Scientist: The target is a Bacteroidota dinitrogenase iron-molybdenum cofactor biosynthesis domain-containing protein: MTKVAIPIEKDCLSTHFGLCSHYVVFTIEKSKVVEKVKVKPDFTAIEEFPQWLIGMGVTDVVTYKINPVLIPEFIKSKINVFVGTNQIAPDLLVADYINGKLKSNEEILNS

The starting nanobody is: DVQLVESGGGLVQPGGSLRLSCAASESISSFGIMAWYRQGPGEQRELVAVIVGETTTDYADSVKGRFTISRDNAKNMVYLLMSNLRPEDTAVYYCNRQEDSPWGQGTQVTVSS

Predicted structure:
Amino acid sequence: MTKVAIPIEKDCLSTHFGLCSHYVVFTIEKSKVVEKVKVKPDFTAIEEFPQWLIGMGVTDVVTYKINPVLIPEFIKSKINVFVGTNQIAPDLLVADYINGKLKSNEEILNS
Amino acid sequence: DVQLVESGGGLVQPGGSLRLSCAASESISSFGIMAWYRQGPGEQRELVAVIVGETTTDYADSVKGRFTISRDNAKNMVYLLMSNLRPEDTAVYYCNRQEDSPWGQGTQVTVSS
Repeated sequence: MTKVAIPIEKDCLSTHFGLCSHYVVFTIEKSKVVEKVKVKPDFTAIEEFPQWLIGMGVTDVVTYKINPVLIPEFIKSKINVFVGTNQIAPDLLVADYINGKLKSNEEILNS
Repeated sequence: DVQLVESGGGLVQPGGSLRLSCAASESISSFGIMAWYRQGPGEQRELVAVIVGETTTDYADSVKGRFTISRDNAKNMVYLLMSNLRPEDTAVYYCNRQEDSPWGQGTQVTVSS
């Protein structure tokens, strides 16, 4: 079972994970979306995101930018991270994910 | 297709040091995430160290203060400097970016007197 979390601003991928209006979590089974839920954290501390995602069973995060200190915590928790992806509607990002077309542009993480 | 090849392992006494190397077949300047993992006998593979960009690093609690991850983009290399080695550090060490990428053969580190 795959669960993909996407930070949302104005109905599209947010520029920054953690600085967004809410998240959408897609549940994917057998290459199909079986559930789409809107969620919002009840905390403000950046350090709480890994446990929050683990608690929801999230397996993947798709974002544009992210505070790089979060990436080691996600990797420790076996949460895959895609960065620098197109800032389009989340349903389109998930379609690309399912079809193996979603690419991470990790050069945005290099100084 | 980028291939990652681990080297630098060996037999070392407790308290000793080793530097592991991860050589890439192509430029690593586009890889924002690089990590070292290890797998001991009968254990699951675990994250040891990760570097994000050039300066953001983190480590497993069991190796903090003893291991240092670094990268040299000009040489297409990622390194793991291991010091004050203990018998429990005995494992096959692997480099990778994330767990969903193919694994190399790894390099064996054995710490025994």

Where do they meet?

Colleague: Numbering each chain sequentially, the site spans target Pro68 to Phe82 and Glu106 to Asn110. Binder Ile33, Val50 and Val52 cover a hydrophobic patch around target Ile71, Pro72 and Leu109, flanked by charged residues. All structures and binding changes are computed predictions, unconfirmed by measurement.

Scientist: How do the binder mutations G32N and R97M fare?

Colleague: Gly32's backbone hydrogen-bonds to target Glu106, which also forms a salt bridge with binder Arg97. Predicted binding is greatly reduced, with no reliable pose. Crowding or the lost charge pair could be responsible.

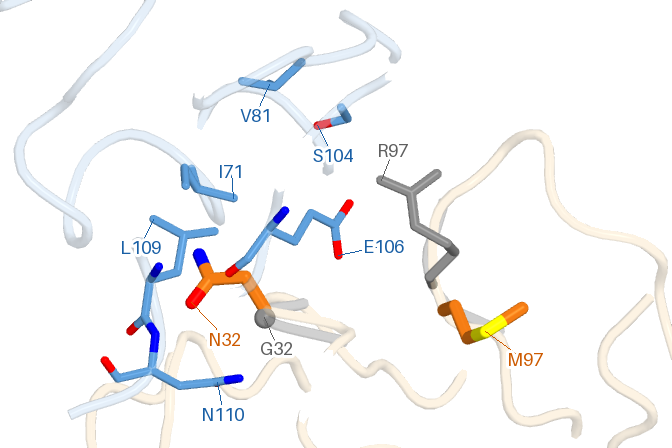
G32N and R97M are overlaid on the parent's pose near target Glu106, with old side chains gray, new ones orange and target residues blue. The close-ups each come from a single predicted structure, whose polar contacts are dashed; the discussion ignores those that don't recur across predictions.

Scientist: What about S30H with Q98N?

Colleague: Ser30 grazes target Glu106, Glu107 and Asn110, while Gln98 hydrogen-bonds to target Val81's backbone. The pair is computed to be strongly unfavorable, leaving placement uncertain. Asparagine may be too short to reach that backbone.

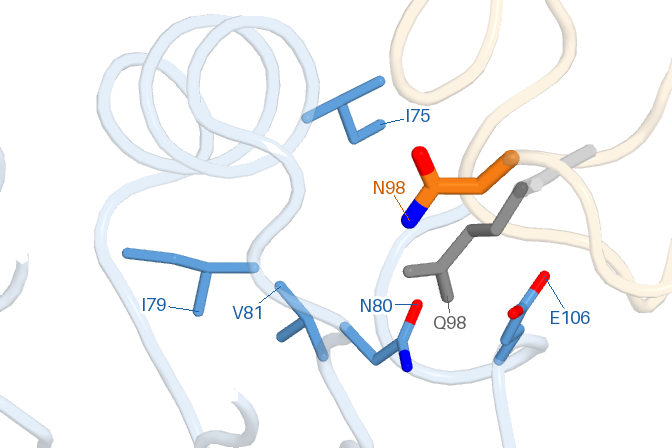
Q98N is overlaid on the parent's pose near target Asn80 and Val81.

Scientist: And S29N with F31H?

Colleague: Ser29's backbone hydrogen-bonds to target Asn110, and Phe31 brushes target Glu106 and Asn110. Predicted binding is essentially unchanged. The new residues hydrogen-bond to target Glu107 and Asn110, perhaps offsetting the lost backbone bonds from binder Gly32 and Ile33 to Glu106. The starting design remains the parent.

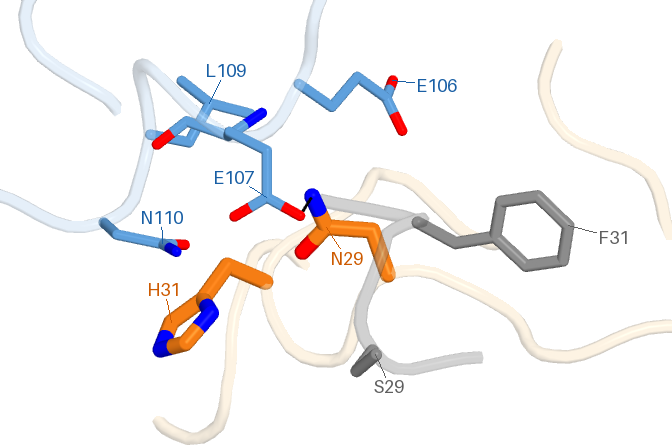
S29N and F31H appear beside target Glu106, Glu107 and Asn110.

Scientist: What do G32I and I33V do?

Colleague: Both original backbones hydrogen-bond to target Glu106, and Ile33 lies against target Ile71, Glu106 and Leu109. This is predicted to be very damaging. No convincing complex emerges, possibly because position 32 lacks room or valine underfills the patch.

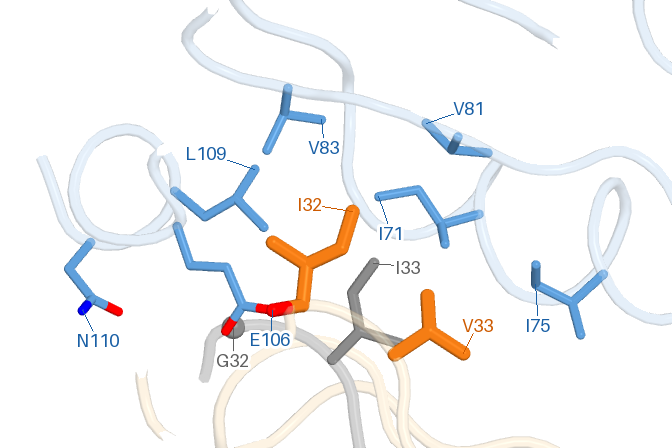
G32I and I33V are shown with target Ile71, Glu106 and Leu109.

Scientist: How about S30R with E99R?

Colleague: Ser30 makes only glancing contact, while Glu99 forms a salt bridge with target Lys78. Predicted binding is improved, making this the parent. Arg30 rests against target Glu107, while Arg99 merely skims Lys78. Positive charge beside the acidic helix may outweigh the lost bridge, though neither mutation is isolated.

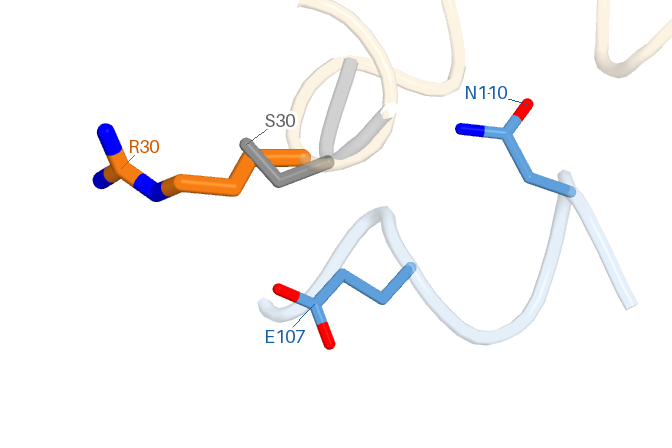
S30R is shown beside target Glu107 and Asn110.

Scientist: What happens with V52M and T56L?

Colleague: Val52 contacts target Pro68, Ile71, Pro72 and Leu109, and Thr56 meets target Pro68 and Val69. The pair is expected to reduce affinity sharply and yields no dependable pose. Longer side chains may not fit here.

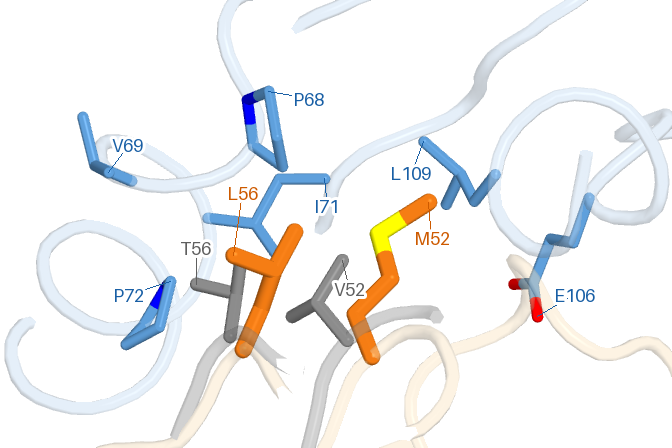
V52M and T56L are overlaid on the parent's pose near target Pro68 and Pro72.

Scientist: And V52M paired with I33K?

Colleague: Both original residues touch target Ile71 and Leu109. The change is computed to be highly unfavorable, with docking unresolved. Burying lysine's charge is probably costly, but methionine is also suspect.

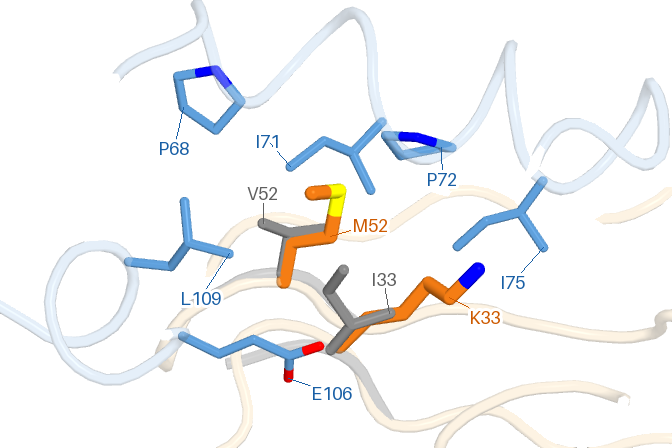
V52M and I33K are overlaid on the parent's pose near target Ile71 and Leu109.

Scientist: What about R30A with F31Y?

Colleague: Arg30 leans on target Glu107, while Phe31 hardly engages. These are predicted to be tolerated without clear gain, so the parent stays. Ala30 still touches Glu107, and binder Arg99 gains a hydrogen bond to target Lys78's backbone. Arginine therefore seems dispensable at 30.

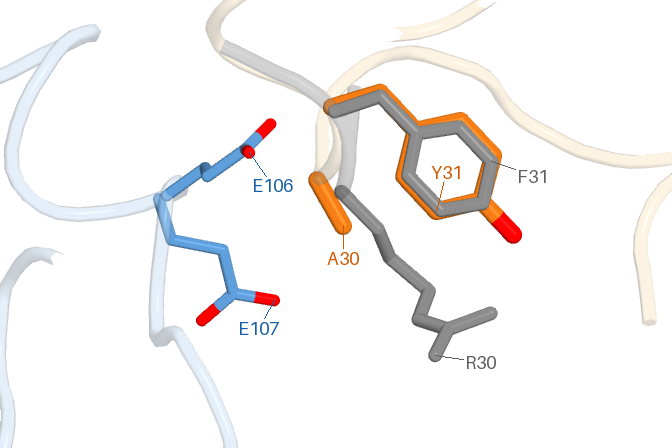
R30A and F31Y appear near target Glu106 and Glu107.

Scientist: How does the trial of G32D and T56H go?

Colleague: Gly32 bonds to target Glu106, and Thr56 sits against target Pro68 and Val69. Predicted binding is severely reduced, without a trustworthy pose. Aspartate might repel Glu106, and histidine might fit poorly.

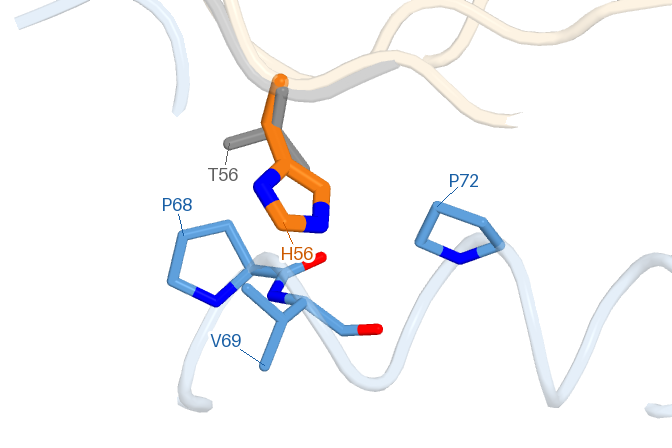
T56H is overlaid on the parent's pose near target Pro68, Val69 and Pro72.

Scientist: And F31I with D100N?

Colleague: Phe31 lightly touches target Glu106 and Asn110, and Asp100 has no consistent partner. Together the mutations are expected to enhance affinity, and both carry forward. Ile31's backbone hydrogen-bonds to Asn110 and Asn100 grazes target Asn80, although binder Arg30 leaves target Glu107. The new bond or the removed negative charge may help.

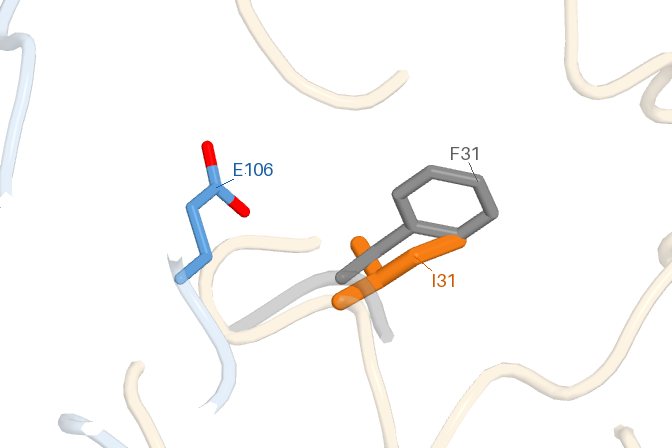
F31I is shown near target Glu106.

Scientist: What do D58F and Y59Q do?

Colleague: Asp58 touches target Pro72 and forms a salt bridge with target Lys76, which also hydrogen-bonds to Tyr59's backbone. The pair is predicted to be severely damaging. Phe58 reaches target Pro68, Val69 and Pro72, but both Lys76 links vanish, as does binder Ile33's hold on target Glu106. Hydrophobic contact apparently cannot replace them.

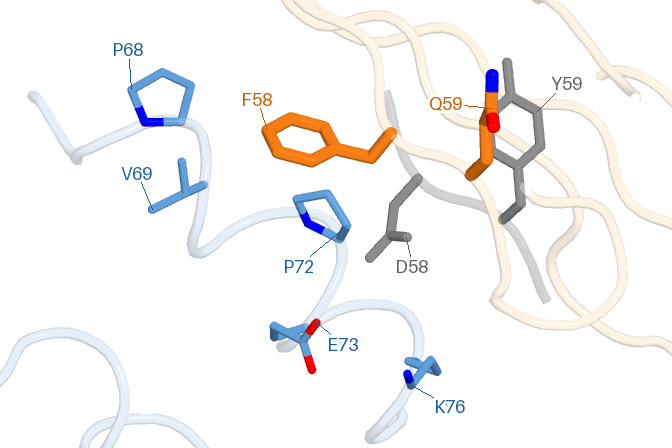
D58F and Y59Q appear with target Pro68, Pro72 and Lys76.

Scientist: How about G32S with N100D?

Colleague: Gly32 bonds to target Glu106, and Asn100 skims target Asn80. Predicted binding is reduced. Ser32 keeps the backbone bond and Asp100 hydrogen-bonds to Asn80, but binder Arg97 loses its salt bridge and Ile31 its backbone bond. Even serine may disturb the loop, though the restored charge could contribute.

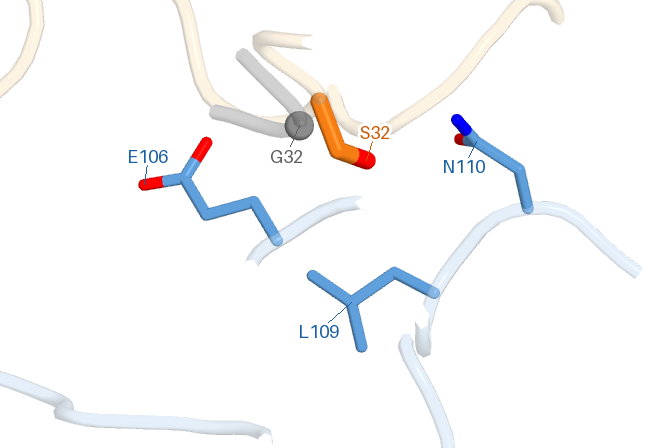
G32S is shown beside target Glu106, Leu109 and Asn110.

Scientist: And G53Y with T56I?

Colleague: Gly53 scarcely reaches target Leu109 and Asn110, while Thr56 contacts target Pro68 and Val69. This pair is predicted to be advantageous and becomes the parent. Tyr53 covers Leu109 and Asn110 and hydrogen-bonds to target Glu106's backbone, while Ile56 adds target Pro72. Fuller packing probably outweighs the lost backbone bonds from binder Ser29 and Ile31 to Asn110.

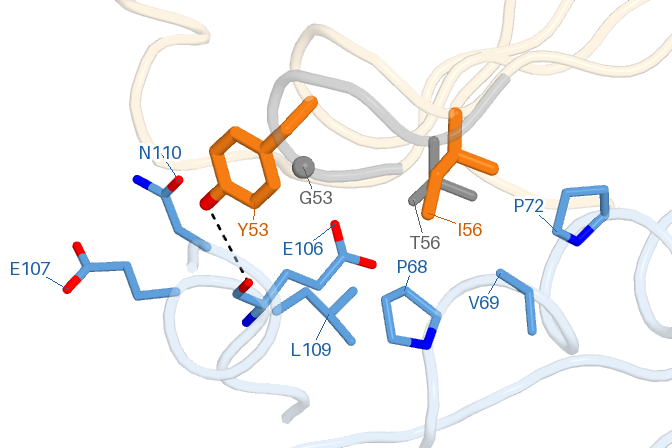
G53Y and T56I appear with target Pro68, Pro72, Glu106 and Leu109.

Scientist: What happens with V52P and N100F?

Colleague: Val52 now rests on target Ile71, and Asn100 on target Asn80. The mutations are computed to be very unfavorable, giving no credible arrangement. Proline may distort the backbone, and phenylalanine may not suit a polar neighbor.

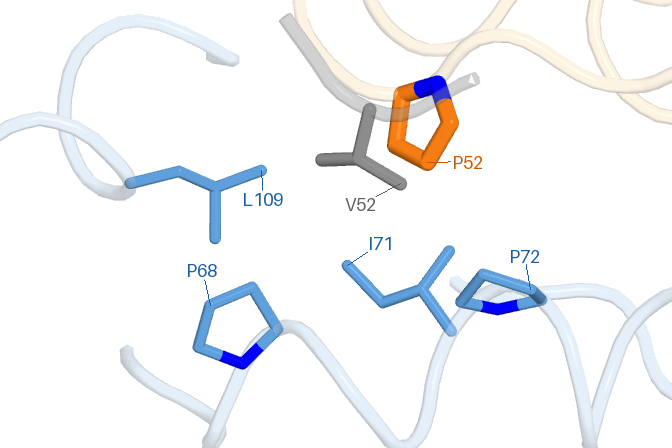
V52P is shown near target Ile71, Pro72 and Leu109.

Scientist: What about Y59R with N100E?

Colleague: Tyr59's backbone bonds to target Lys76, and Asn100 touches target Asn80. This is expected to reduce affinity greatly. Arg59 only brushes Lys76, perhaps through charge repulsion, and Glu100 finds no lasting contact.

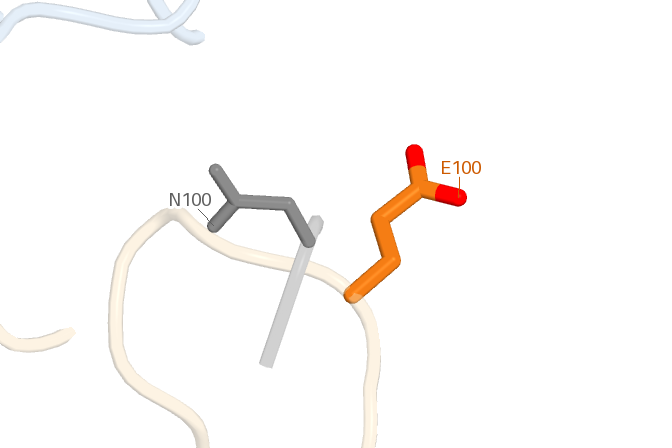
N100E is shown with the parent overlaid on the new pose and no target residue close enough to draw.

Scientist: And G32L with I56T?

Colleague: Gly32 bonds to target Glu106, while Ile56 covers target Pro68, Val69 and Pro72. Predicted binding is greatly reduced, and no clear pose forms. Earlier parents accommodate Thr56, so crowding by leucine seems the likelier cause.

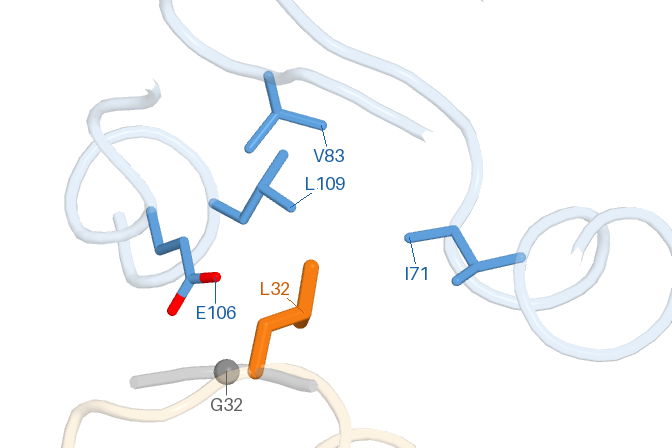
G32L appears among target Ile71, Glu106 and Leu109.

Scientist: Which design is best overall?

Colleague: The one carrying S30R, F31I, G53Y, T56I, E99R and D100N. Its interface is confidently modelled, and predicted binding is much improved over the start. Its sequence is: DVQLVESGGGLVQPGGSLRLSCAASESISRIGIMAWYRQGPGEQRELVAVIVYETITDYADSVKGRFTISRDNAKNMVYLLMSNLRPEDTAVYYCNRQRNSPWGQGTQVTVSS

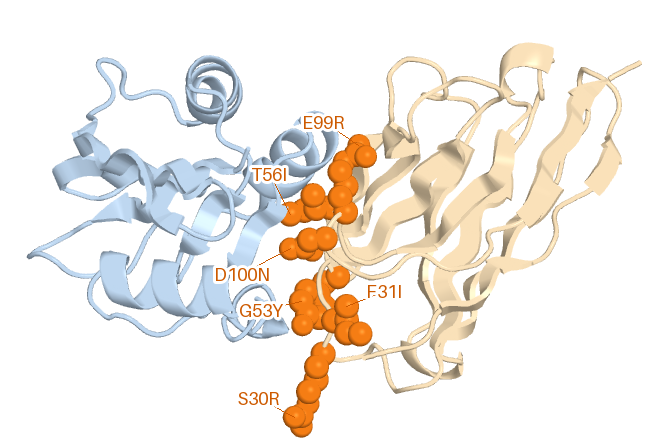
The final complex shows the target pale blue and the binder pale orange, with mutated side chains as orange spheres.

Scientist: What does this target want from a binder?

Colleague: Mutations come in pairs here, so individual preferences are inferred. The predictions favor glycine at binder position 32 beside target Glu106, with Ile33 and Val52 on the hydrophobic patch and Tyr53 and Ile56 extending the coverage. They also favor keeping the binder's polar anchors: Asp58 and Tyr59's backbone on target Lys76, and Gln98 reaching target Val81. Binder positions 29 to 31 are more forgiving, and neutral asparagine appears to suit 100. They argue against enlarging Gly32, charging position 33, putting methionine or proline at 52, or trading the Lys76 links for hydrophobic bulk.